Student: Which surface of the target does the binder cover?

Tutor: The target is an alpha/beta hydrolase from Microbacterium aerolatum, possibly one domain of it. The site in question spans a helical stretch, a short strand and neighboring loops.

Student: Here is the target sequence: MSDEDMSVESWALPIRSAVADLGPDDLVAGHSFGGSILLTVLGERAWRVRRVHLLAMPNWGADGWEVEEYDFDGPEPPQSLTLHHCRDDTVVPFAHLALNTRMLPGARVEAHATGGHQFEDELPELLGA

And here is the starting antibody Fv: VH: QVQLVESGGGVVQPGRSLRLSCAASGFTFSNYLMHWVRQTTGKGLEWVAIISANGRAKYYADSVKGRLTISRDNSKNTLYLQMNSLRVEDTALYYCARNYFDEELATKFIDIWGQGTMVTVSS VL: DIQMTQSPSTLSASVGDRVTITCRASQSIDEKLAWYQQKPGKAPNLLIYKASTLQSGVPSRFSGSGSGTEFTLTISSLQPDDFATYYCQQDDGLATFGQGTRVEIK

Tutor: Numbering runs sequentially along each chain, not by an antibody scheme. Every structure and binding outcome here is predicted, not measured. The starting design has no reliable placement on the target.

Student: What does the mutant with heavy-chain R56Y and F101D do?

Tutor: The pair is computed to be unfavorable. These CDR-H2 and CDR-H3 replacements remove a positive charge and add a negative one, but with neither design reliably placed, contacts cannot explain the result.

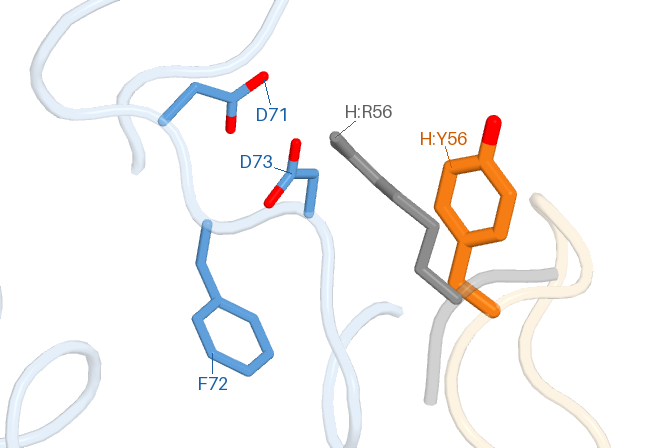
Heavy-chain R56Y near target D71, F72 and D73, with the old side chain gray, the new one orange and target residues blue. Dashes in these pictures mark polar contacts in a single prediction; the text counts only contacts that most of the models share.

Student: And heavy-chain L33N, in CDR-H1?

Tutor: That is computed to be strongly favorable, and it becomes the running best. The antibody now has a credible placement, with the asparagine hydrogen-bonding to the backbone of target T101 and resting against R102. Leucine's side chain cannot form such a bond, so the amide plausibly helps anchor the loop.

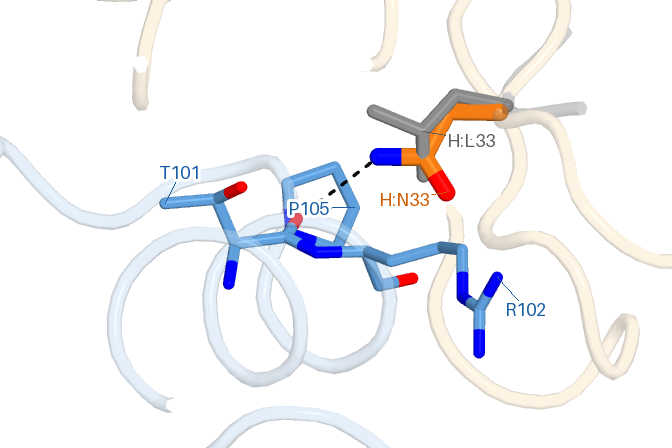
Heavy-chain L33N with target T101, R102 and P105.

Student: What about heavy-chain E104F with light-chain D92W?

Tutor: Together they are computed to be strongly unfavorable, and the placement becomes uncertain. Heavy-chain E104, in CDR-H3, had a backbone hydrogen bond to target R87. Light-chain D92, in CDR-L3, formed a salt bridge with target R108, despite lying near the like-charged E110. Tryptophan cannot keep that bridge, though either bulky replacement could be responsible.

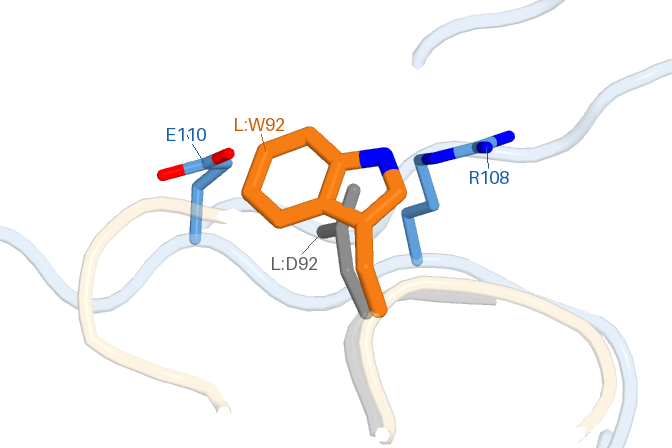
Light-chain D92W, laid onto the earlier design's pose, with target R108 and E110.

Student: How do heavy-chain D102S and light-chain E31D fare?

Tutor: This mutant is computed to be favorable, and both replacements join the running best. Heavy-chain position 102 only grazes target A98, before and after, while light-chain position 31, in CDR-L1, has no lasting contact either way. The contacts do not explain the gain, and neither replacement can be credited alone.

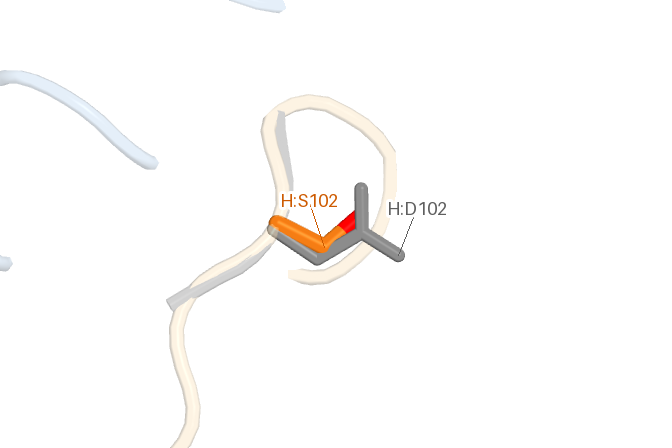
Heavy-chain D102S, with no target residue close enough to draw.

Student: What happens with light-chain K32Y, also in CDR-L1?

Tutor: It is computed to be unfavorable. The lysine hydrogen-bonds to the backbone of target V109, whereas tyrosine here only brushes V109 and A111. A new salt bridge from heavy-chain R56 to target D73 does not compensate. Lysine's charge may suit this spot, with target E110 and several light-chain aspartates nearby.

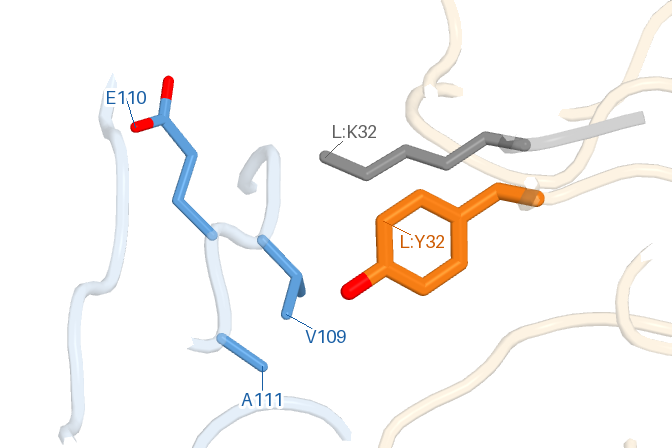
Light-chain K32Y with target V109, E110 and A111.

Student: Suppose we combine heavy-chain S52L and S102I.

Tutor: The combination is computed to be strongly unfavorable. In CDR-H2, serine 52 sits against target P105, and leucine reaches M103 as well. Isoleucine 102 loses the faint touch on target A98. Although some contacts appear elsewhere, heavy-chain N33 and A53 come away from target R102, and heavy-chain A57 from P105. Leucine may crowd its neighbors off the surface, but the two effects are not separated.

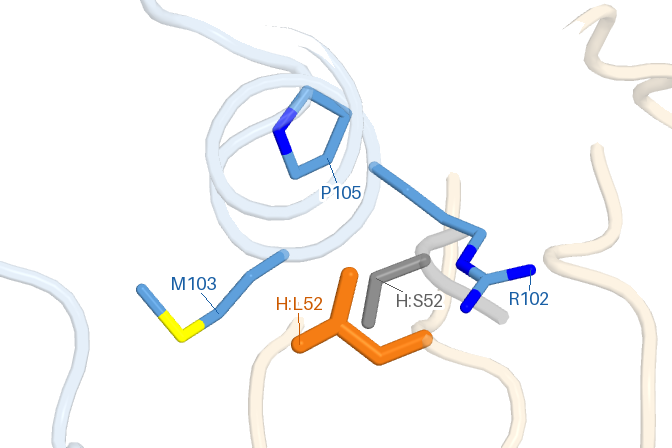
Heavy-chain S52L with target R102, M103 and P105.

Student: And heavy-chain A57P, in CDR-H2?

Tutor: It is computed to be about neutral, so alanine stays. Proline keeps the contact with target P105 and adds one with E76. The loop seems to tolerate the rigid ring without profiting from it.

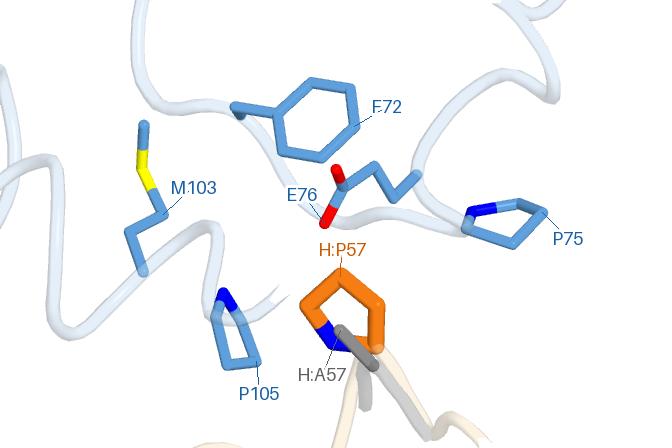
Heavy-chain A57P with nearby target residues including E76, M103 and P105.

Student: What does light-chain D30L do?

Tutor: Essentially no change is computed, and aspartate stays. This CDR-L1 residue lies near the like-charged target E110, while leucine makes no lasting contact. Any repulsion relieved is apparently minor.

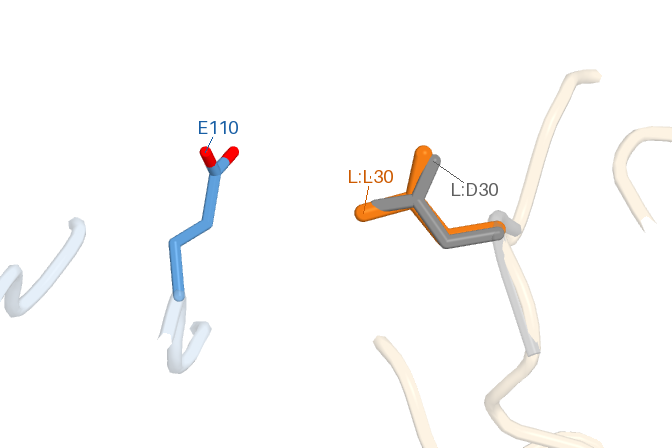
Light-chain D30L with target E110.

Student: How about light-chain L94K, in CDR-L3?

Tutor: That replacement is computed to be unfavorable. Leucine lightly touches target P105 and G106, and lysine loses that contact, although heavy-chain R56 gains a salt bridge to target D73 and heavy-chain K108 a hydrogen bond to the P105 backbone. An uncharged side chain may better suit this small nonpolar patch.

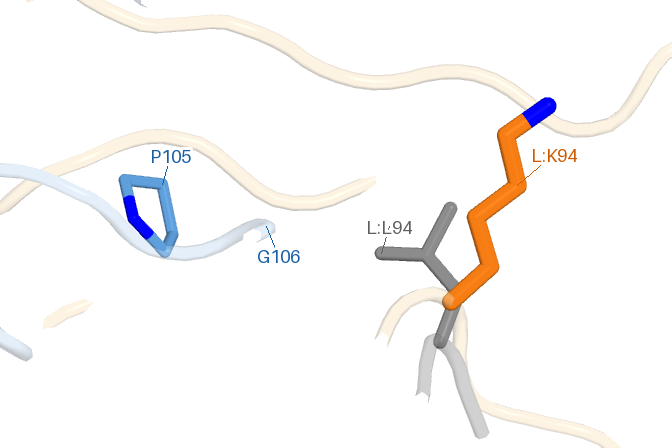
Light-chain L94K with target P105 and G106.

Student: And heavy-chain S52F by itself?

Tutor: It is computed to be strongly unfavorable. Where serine fits against target P105, phenylalanine leaves the antibody without a dependable placement. Taken with the leucine mutant, this suggests there is little room here.

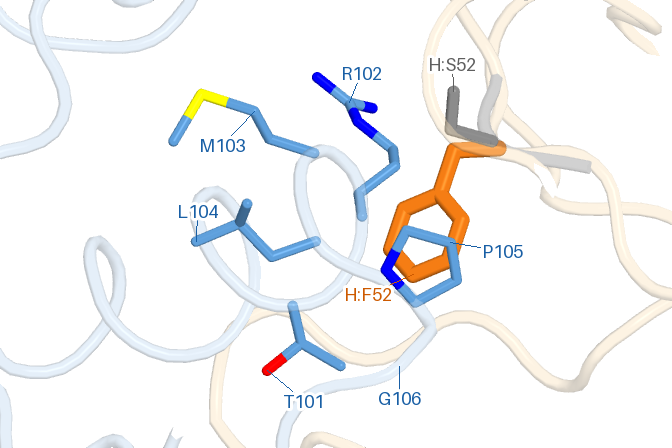
Heavy-chain S52F, laid onto the earlier design's pose, with target T101 through G106.

Student: What comes of light-chain Q55Y, in CDR-L2?

Tutor: Tyrosine is computed to be favorable and enters the running best. Neither side chain keeps a contact with the target, so the effect is presumably indirect. Heavy-chain N33 gains contact with target P105, heavy-chain S52 with M103, and heavy-chain K58 makes a backbone hydrogen bond to E76, while heavy-chain A57 leaves P105. The Fv may be seated a little differently.

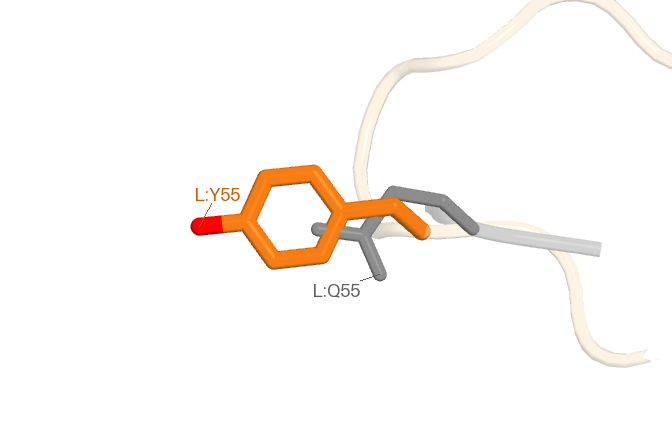
Light-chain Q55Y, with no target residue close enough to draw.

Student: What about heavy-chain R56T with light-chain K32Y?

Tutor: This pair is computed to be strongly unfavorable. Threonine still touches target D73 but lacks arginine's complementary charge. Tyrosine now keeps the hydrogen bond to the target V109 backbone and lies against that residue, so a lost bond cannot be the general explanation for K32Y. Heavy-chain N33 and S52 also lose their newly gained contacts. Both lost positive charges may matter, but threonine's share is not isolated.

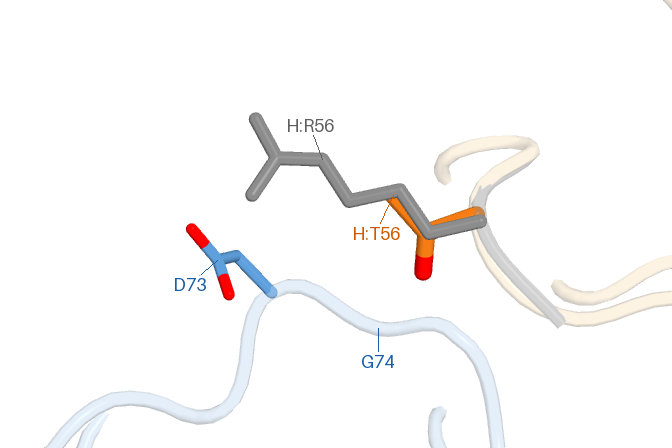
Heavy-chain R56T with target D73 and G74.

Student: And heavy-chain N31D with light-chain K32Y?

Tutor: The result is computed to be unfavorable. In CDR-H1, aspartate preserves asparagine's backbone hydrogen bond to target R102 but brings a negative charge near D63. Tyrosine again bonds to target V109. Heavy-chain N33 loses its bond to target T101 and its contact with P105, and heavy-chain S52 leaves M103. Repulsion could contribute, though K32Y is already unfavorable alone.

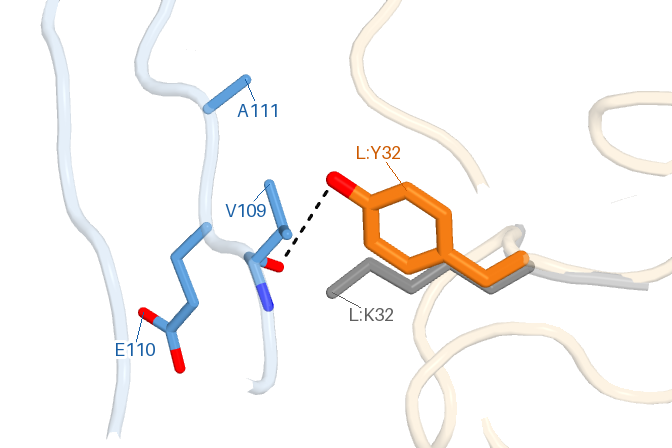
Light-chain K32Y with target V109, E110 and A111.

Student: What does heavy-chain E103P do in CDR-H3?

Tutor: Proline is computed to be unfavorable there. Glutamate rests on target A95, and proline trades that for a backbone hydrogen bond to R87. CDR-H1 and CDR-H2 gain contacts, but heavy-chain F101 loses target L99 and R102, and heavy-chain A106 loses L97. Proline may reshape the loop and weaken its hold on the helix.

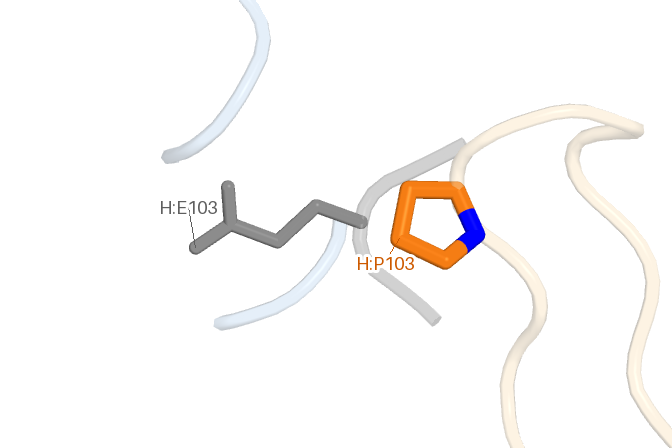
Heavy-chain E103P, with the old binder laid onto the new pose and no target residue close enough to draw.

Student: Which design is best overall?

Tutor: The one carrying heavy-chain L33N and D102S with light-chain E31D and Q55Y. It is computed to be far more favorable than the start, with a confidently predicted interface.

Its sequence is: VH: QVQLVESGGGVVQPGRSLRLSCAASGFTFSNYNMHWVRQTTGKGLEWVAIISANGRAKYYADSVKGRLTISRDNSKNTLYLQMNSLRVEDTALYYCARNYFSEELATKFIDIWGQGTMVTVSS VL: DIQMTQSPSTLSASVGDRVTITCRASQSIDDKLAWYQQKPGKAPNLLIYKASTLYSGVPSRFSGSGSGTEFTLTISSLQPDDFATYYCQQDDGLATFGQGTRVEIK

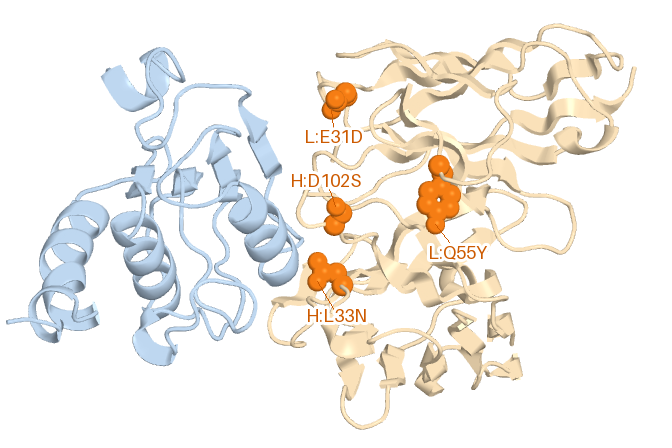
The final complex, with the target pale blue, the binder pale orange and side chains differing from the start as orange spheres.

Student: So what does this target want from a binder?

Tutor: The predictions favor a close fit around target T101 through P105, with asparagine at heavy-chain 33 bonding to the backbone and a small residue such as serine at heavy-chain 52. Heavy-chain F101 and A106 supply nonpolar contact along the helix. At the strand, the preferred design has light-chain K32 bonding to target V109 and light-chain D92 pairing with R108. Heavy-chain R56 lies by target D73, though its role, like that of light-chain D92, is never isolated. Tyrosine is favored at light-chain 55, away from the interface.

The predictions disfavor bulk at heavy-chain 52, proline at heavy-chain 103, tyrosine at light-chain 32 and lysine at light-chain 94.